The starting design was an 84-residue minibinder, modelled against a gamma carbonic anhydrase family protein from Oscillospiraceae. It sat on a patch of strands and loops in the target's C-terminal half. Nothing was tested at the bench: all structures, and all effects on binding, were computed.

Target sequence: MEKEFQGRFPVVHPQARVAETAVLVGDVQVDAKANIWYSAVLRGDTGAIRIGEETSIQDNVTCHCEPDQPLLVGKKVTVGHNAVIHGCTIEDRCLIGMGAILLNGCVIGTGSIVGAGALVTQNTVIPPGSLALGSPARVVRALRPEEDAALDDDAAEYQFLMGQLPEQGGA

Starting binder sequence: GRRLTKAEKDALLAEARARQNEEFEEAGSAEAFWDKYFPDFDPDDPDDPDDPDNPFANYFTNPALLYLQMGIITPEQYDAYMAQ

Here is the predicted structure of the unmutated complex.
Amino acid sequence: MEKEFQGRFPVVHPQARVAETAVLVGDVQVDAKANIWYSAVLRGDTGAIRIGEETSIQDNVTCHCEPDQPLLVGKKVTVGHNAVIHGCTIEDRCLIGMGAILLNGCVIGTGSIVGAGALVTQNTVIPPGSLALGSPARVVRALRPEEDAALDDDAAEYQFLMGQLPEQGGA
Amino acid sequence: GRRLTKAEKDALLAEARARQNEEFEEAGSAEAFWDKYFPDFDPDDPDDPDDPDNPFANYFTNPALLYLQMGIITPEQYDAYMAQ
């Protein structure tokens, strides 16, 4: 479901896939091959939301932001079920664990994993290639090679899965 | 030095982050990047977070200090960023 807000309407690339129960409002841009899953909410009313190419926004993810703190999600990111991402920057090839909470102004550096249920507090910067866990989240180490490879496998898995989705709407 | 506007601070951090990402790609792995820039990081024996000689003091809340320590921004840029 896509909704206008104050003259702004979501812009969804033709190669992206948005589940019929997902809600997109206002200033939202979804790039090619991004996939937005069931009951996700991307509410671009107070600020901009940008979802990069081949990124997955999984079930029940809540996306919001502030006027001066847009939500910027890079390419090939996986945002796990029930995560809350709010006014932050997630650089390319990150995995945001299910149920994680990312607060205003935080930056998740390219190729990083945020653990399930982790809380990344305001203005926190996670360096590239990090594993960050806990509430509040702390960097616990660099990613191992197998974890880095798994980031690409996760993104590719959702590319396959989005091609298997039933057609939206219709007969 | 003169203080930066919010927009100038944002641009400085964005440019620094782009350079960091180039270094990360050139390193070839997360471990190689971390060995280059955080050689003393030991998650099993964390140093005092308030120690000014600890590269991880203020680790996640002061990105300009991180970029200064990496050599990505100059001391003049850091001072300008930290000015009120």
């Amino acid at each position: 479901m896509e909704k206008e807000f104050q003259g702004r309407f979501p812009v969804v690339h033709p190669q992206a896939r948005v589940a019929e129960t997902a809600v997109l409002v206002g200033d939202v841009q979804v790039d090619a091959k991004a996939n937005i899953w069931y009951s996700a909410v991307l509410r671009g009313d107070t600020g901009a939301i940008r979802i990069g190419e081949e990124t997955s926004i999984q079930d029940n993810v809540t996306c919001h932001c502030e006027p001066d703190q847009p939500l910027l999600v890079g390419k090939k990111v996986t945002v796990g079920h029930n995560a809350v991402i709010h006014g932050c920057t997630i650089e390319d090839r990150c995995l945001i664990g299910m149920g994680a909470i990312l607060l205003n102004g935080c930056v998740i550096g390219t190729g990083s994993i945020v653990g399930a249920g982790a809380l990344v507090t305001q203005n926190t910067v996670i360096p590239p290639g990090s594993l960050a866990l806990g509430s509040p989240a702390r960097v616990v180490r660099a990613l191992r090679p197998e974890e880095d490879a798994a980031l690409d496998d996760d993104a590719a898995e959702y590319q396959f899965l989005m091609g298997q989705l039933p057609e939206q709407g219709g007969a | 030095g003169r203080r930066l506007t919010k927009a100038e601070k944002d641009a400085l951090l964005a440019e620094a982050r782009a350079r960091q990402n180039e270094e990360f790609e050139e390193a070839g792995s997360a471990e190689a990047f971390w060995d280059k820039y955080f050689p003393d990081f030991d998650p099993d024996d964390p140093d005092d977070p308030d120690d000014p000689d600890n590269p991880f003091a203020n680790y996640f809340t002061n990105p300009a200090l991180l970029y200064l320590q990496m050599g990505i921004i100059t001391p003049e840029q850091y001072d300008a960023y930290m000015a009120q």

On the binder's first helix, Arg17 formed a salt bridge with target Glu91 and rested on Val107, while Asn21 hydrogen-bonded to the same glutamate. Binder Gln20, Phe24 and Phe33 gathered around target Pro128, with Phe24 also covering Thr110 and Gly129. On the second helix, Ala30 lay against target Gly129 and Leu143, and Trp34 against Ser130, Val139 and Ala142. Binder Phe38 met target Pro127, Phe41 met Val140, and Tyr59 met Val139. Binder Phe60 contacted target Thr124, Pro127, Arg138 and Val139 and made a backbone-to-backbone hydrogen bond with Val125, which binder Pro63 also touched.

Each candidate introduced mutations into the baseline, meaning the best binder so far, and was compared with it.

The D45N variant was predicted to be inconsequential. Position 45 lay in a binder loop and had no steady contact with the target as either aspartate or asparagine. Removing a negative charge there apparently mattered little, and the starting design remained the baseline.

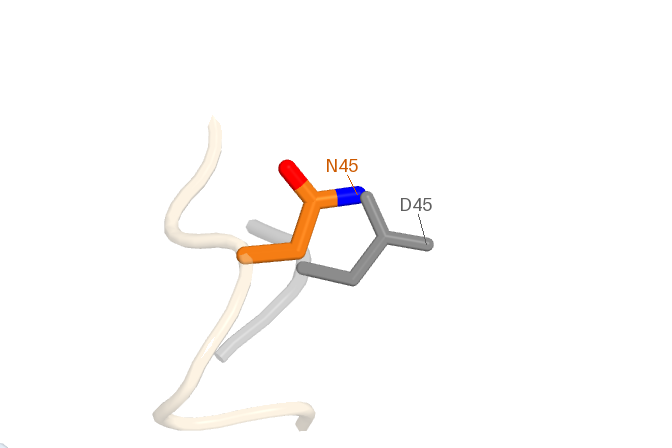
D45N, with no target residue near enough to draw; the close-ups show the old side chain in gray, the new one in orange and target residues in blue. The close-ups each come from a single predicted structure, whose polar contacts are dashed; the discussion ignores those that don't recur across predictions.

With W34F and D47P in place, predicted binding rose. Binder Trp34 had donated a hydrogen bond to the backbone of target Pro128. Phenylalanine could not, but it kept the packing on target Ser130, Val139 and Ala142 and added Arg141. Loop position 47 made no steady contact before or after. The smaller ring may have seated better, or proline may have stiffened the loop, but the two effects were not separated. Both mutations entered the baseline.

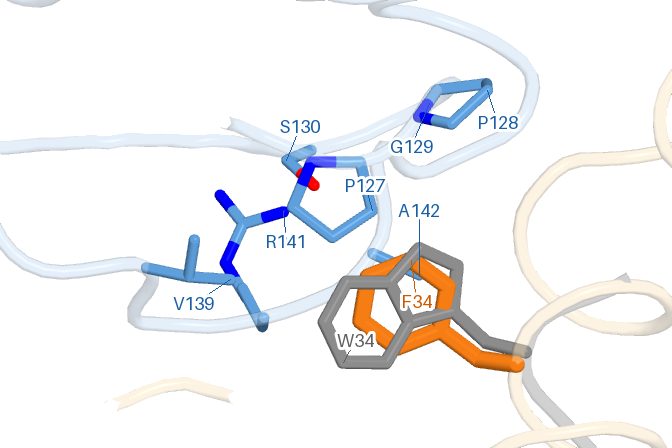
W34F beside target Pro128, Ser130, Val139, Arg141 and Ala142.

F34Q was predicted to be a major setback. With glutamine replacing the ring that had covered target Ser130, Val139, Arg141 and Ala142, the binder could no longer be placed reliably. Tryptophan and phenylalanine had both supported a complex, which suggested that this patch needed a broad nonpolar face that a flexible amide could not supply. Phe34 was retained.

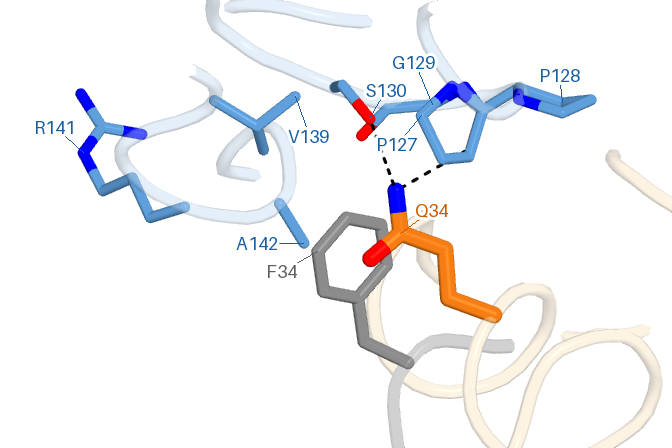
F34Q with target Ser130, Val139, Arg141 and Ala142 nearby.

The computed verdict on A30R was strongly detrimental. Binder Ala30 had fitted closely against target Gly129 and Leu143, whereas the arginine variant had no dependable pose. A methyl group lets a helix approach another surface closely, and the long, charged replacement probably lacked room. The candidate was dropped.

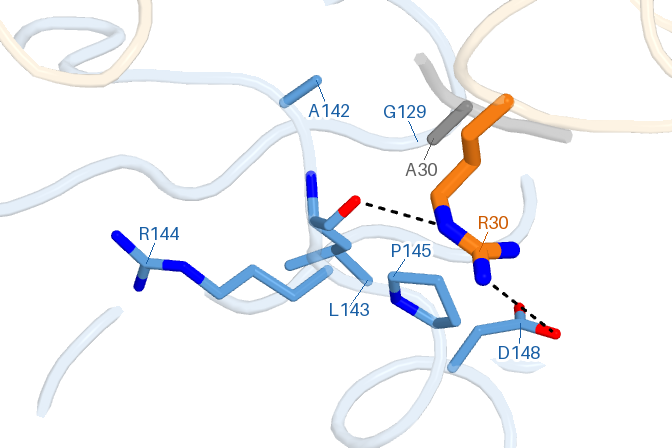
A30R near target Gly129, Leu143 and Asp148.

When N21E and F38Y were introduced together, predicted binding fell sharply. Binder Asn21 had hydrogen-bonded to target Glu91. Glutamate touched target Thr110 but put a negative charge beside Glu91, exchanging a favorable interaction for a repulsive one. Binder Tyr38 rested on target Pro127 just as phenylalanine had. The charge conflict was therefore the likelier cause, although neither mutation was tried alone. Neither was kept.

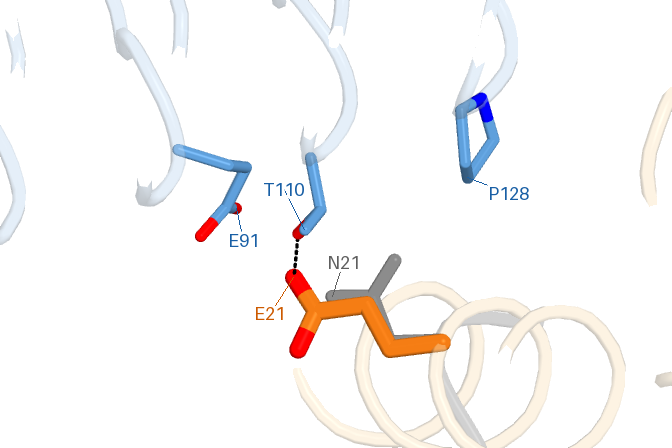
N21E among target Glu91, Thr110 and Pro128.

E31Y was likely a step backward for modelled binding. Glu31, on the binder's second helix, had only grazed the target from Ala142 to Pro145. Tyrosine packed against target Ala142, Leu143 and Arg144, but binder Phe34 lost its contact with Arg141. The bulky ring may have gained its place at the edge of the interface by disturbing a more valuable neighbor. The baseline was unchanged.

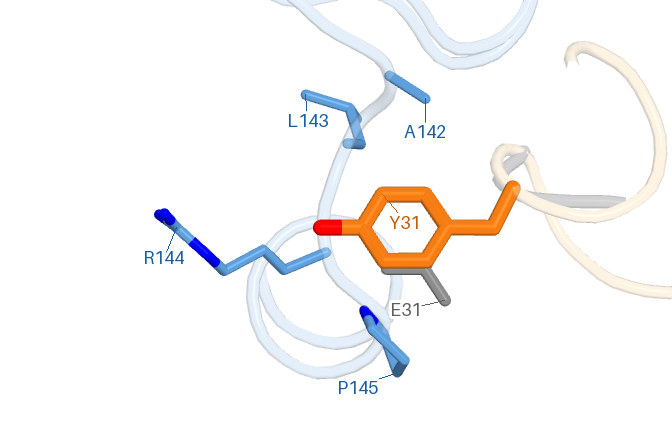
E31Y alongside target Ala142, Leu143, Arg144 and Pro145.

The F24M variant was predicted to be highly detrimental. Phe24, on the binder's first helix, had lain across target Thr110, Pro128 and Gly129, and methionine left the position of the binder uncertain. Proline rings and exposed glycine backbone are good partners for a flat aromatic face. Methionine is also hydrophobic, but its flexible chain presumably made a poor substitute, and it was rejected.

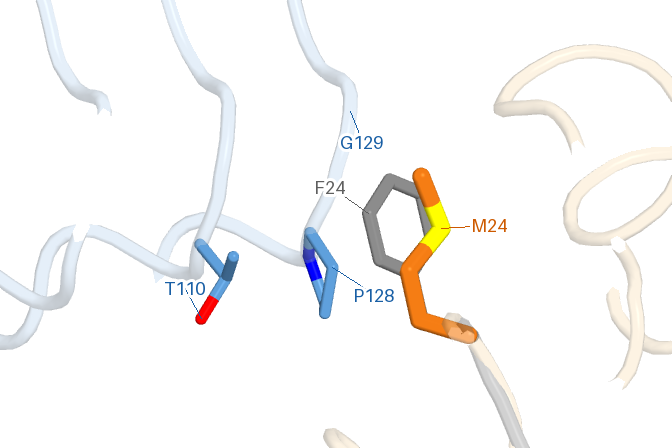
F24M facing target Thr110, Pro128 and Gly129.

With F24V in place, computed binding dropped steeply. Again no convincing complex emerged. Valine is short and branches next to the backbone, so it probably could not span the surface from target Thr110 to Gly129 as the ring had. It is also a relatively poor helix former. The baseline kept Phe24.

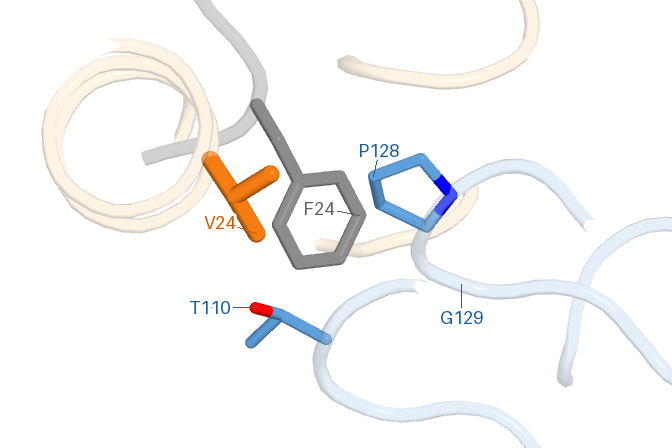
F24V opposite target Thr110, Pro128 and Gly129.

The pair F24L and F38W was expected to be a severe setback. It removed the ring from target Thr110, Pro128 and Gly129 while enlarging the one beside Pro127, and the resulting pose was unreliable. Tryptophan's share of the loss could not be determined. The result was nevertheless consistent with the methionine and valine candidates, in which an aliphatic residue at binder position 24 had been enough to unsettle the complex. Both mutations were discarded.

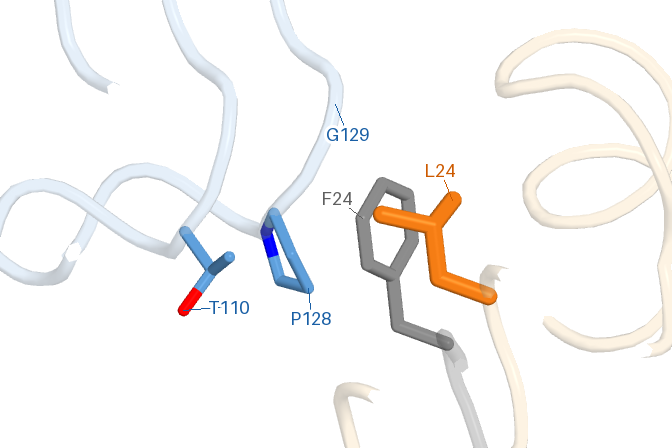
F24L with target Thr110, Pro128 and Gly129.

The variant carrying E31M and F38L was computed to be essentially neutral. Binder Met31 only brushed target Ala142 to Pro145, as glutamate had, and binder Leu38 gave up the steady contact that phenylalanine had made with target Pro127. Unless the two changes offset each other, the ring at position 38 mattered much less than those at 24 and 34. The baseline stood.

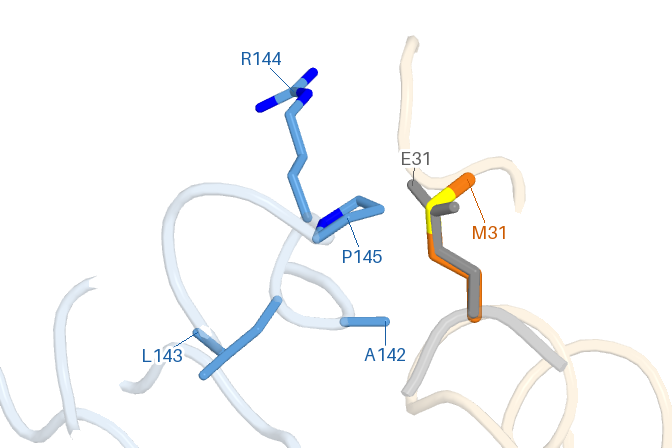
E31M next to target Ala142, Leu143, Arg144 and Pro145.

With P63E in place, predicted binding increased. Position 63, on the binder's fourth helix, packed on target Val125 as either proline or glutamate. Elsewhere, binder Arg17 lost its salt bridge with target Glu91, so the contacts did not explain the gain. Glutamate may have suited a partly exposed helical site, where its methylene groups could touch the valine while its charge faced water. This candidate became the baseline.

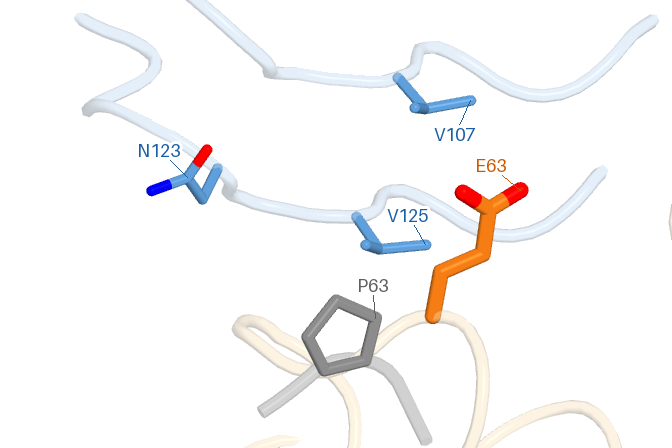
P63E near target Val107, Asn123 and Val125.

A30S was likely a wash for predicted binding. Serine preserved the binder's packing on target Gly129 and Leu143 and added hydrogen bonding to target Asp148, some of it through backbone. Its small size apparently fitted where arginine had not. The new bonds brought no clear benefit, perhaps because they merely replaced bonds to water, and Ala30 was kept.

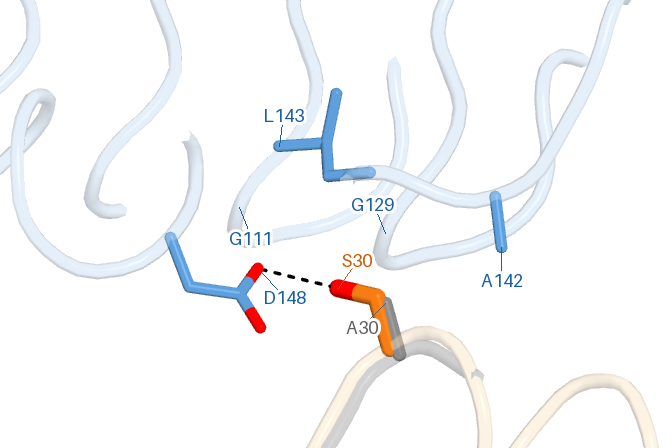
A30S surrounded by target Gly129, Leu143 and Asp148.

The A30K variant was predicted to be severely detrimental. The close fit of alanine on target Gly129 and Leu143 gave way to an ill-defined complex. Although target Asp148 offered an opposite charge nearby, lysine fared as arginine had. Taken with the tolerated serine, this pointed to limited space at binder position 30, and the mutation was rejected.

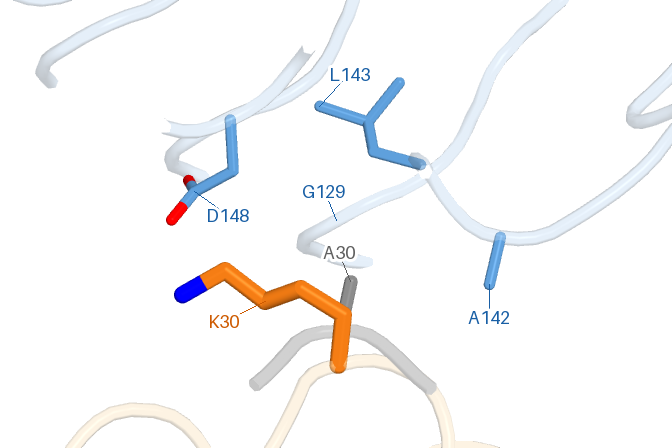
A30K near target Gly129, Leu143 and Asp148.

Once F56L was introduced, modelled binding rose. Neither side chain at this position on the binder's third helix made steady contact with the target. The visible change was in the preceding binder loop, where Pro46 gained packing on target Arg138 and Pro49 lost it. The benefit was thus probably indirect, with the smaller residue possibly letting the loop settle differently. Leu56 was carried forward.

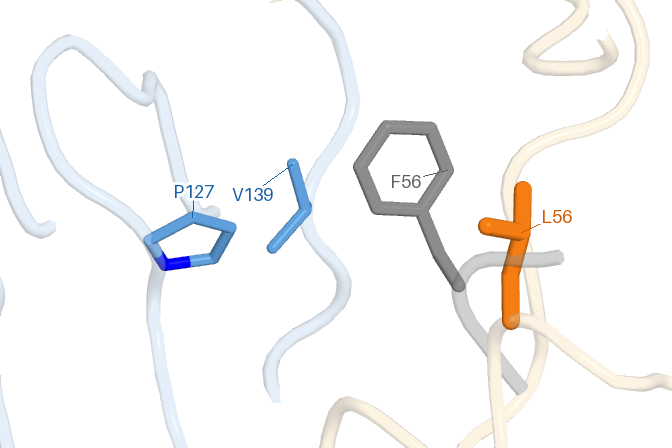
F56L with target Pro127 and Val139.

P47D together with P49L was predicted to be a setback. Binder Pro47 had lightly touched target Arg138 and Val139, whereas the restored aspartate made no steady contact. Position 49 shifted from target Pro136 to Arg138 on becoming leucine. Meanwhile binder Pro46 lost its packing on target Arg138 and Val140, and binder Asp48 lost its packing on Arg138. Proline restricts backbone motion, so these substitutions may have loosened a loop shaped to follow the target strand. Their separate effects were unknown, and both prolines stayed.

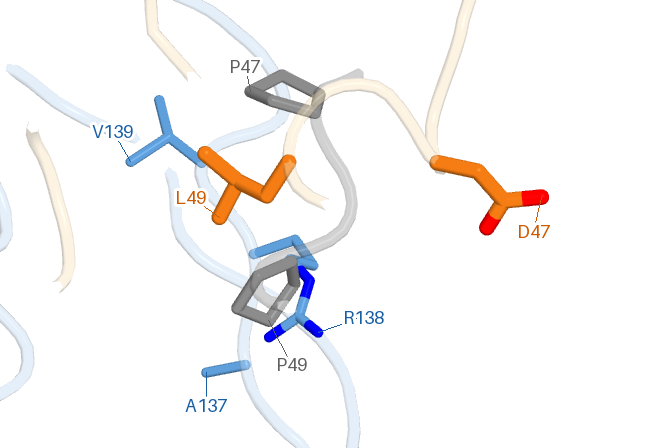
P49L and P47D near target Ala137, Arg138 and Val139, with the old binder overlaid on the new pose.

The computed verdict on E63V was detrimental. Valine still packed on target Val125. Binder Arg17 recovered its salt bridge with target Glu91 but left Val107, and in the binder loop Pro49 gained packing on target Arg138 while Pro46 and Asp48 lost it. Since proline, glutamate and valine all touched Val125, that contact alone could not account for their order. Glutamate's greater polarity or better helix propensity might have, and it remained in the baseline.

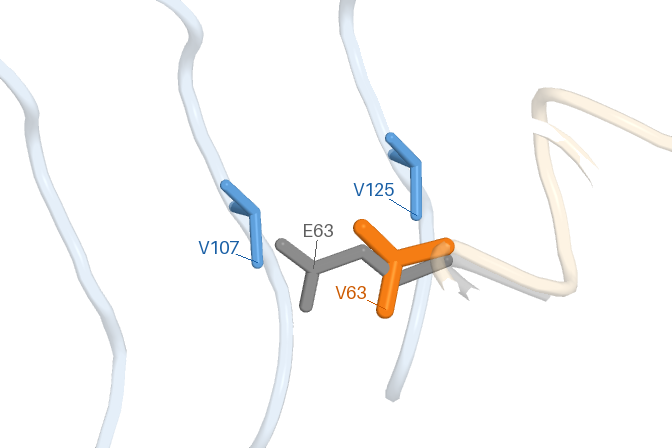
E63V beside target Val107 and Val125.

With F41L in place, predicted binding improved. In the baseline, this binder loop residue had spread over target Val139, Val140 and Arg141, while leucine touched only Val140. However, binder Phe34 gained contact with target Gly129, Pro43 came to rest on target Arg141, and Pro46 formed a backbone hydrogen bond with target Arg138. The smaller side chain seemed to let its neighbors approach more closely, and it was adopted.

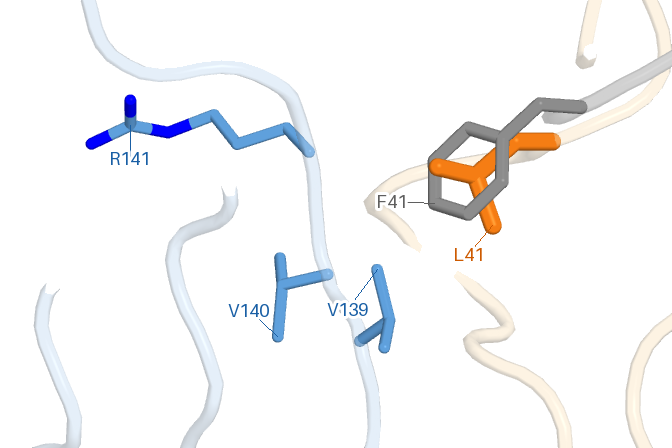
F41L against target Val139, Val140 and Arg141.

That candidate was the best overall. It carried W34F, F41L, D47P, F56L and P63E, was predicted to bind far better than the starting design, and had a confidently modelled interface. In that complex, binder Asp48 also formed a salt bridge with target Arg138, and binder Lys6 touched target Asp68.

Final binder sequence: GRRLTKAEKDALLAEARARQNEEFEEAGSAEAFFDKYFPDLDPDDPPDPDDPDNPLANYFTNEALLYLQMGIITPEQYDAYMAQ

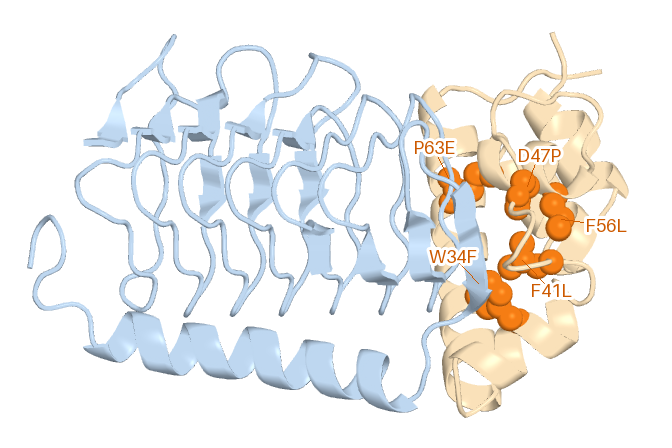
The whole final complex, with the target in pale blue, the binder in pale orange and side chains that differ from the start as orange spheres.

Overall, the predictions favored an interface carried by aromatic rings at binder positions 24 and 34: phenylalanine over target Thr110, Pro128 and Gly129, and another over Ser130, Val139, Arg141 and Ala142. Position 30 called for a small residue, alanine or serine, against target Gly129 and Leu143. Position 21 appeared to suit a neutral hydrogen-bond donor facing target Glu91. Along the target strand from Arg138 to Arg141, the preferred arrangement was a proline-rich binder loop, with leucine in place of phenylalanine at 41 and, away from direct contact, at 56. Glutamate was preferred at 63, beside target Val125. Binder Phe33 and Phe60 held their contacts with target Pro128 and Val125, respectively, in the final design but were never varied.

The predictions argued against aliphatic residues at binder position 24, glutamine at 34, long basic side chains at 30 and tyrosine at 31. On the evidence of paired mutations only, they also discouraged a negative charge beside target Glu91 and removal of the loop prolines at 47 and 49. They favored a close fit of the whole interface over extra contacts from any single side chain.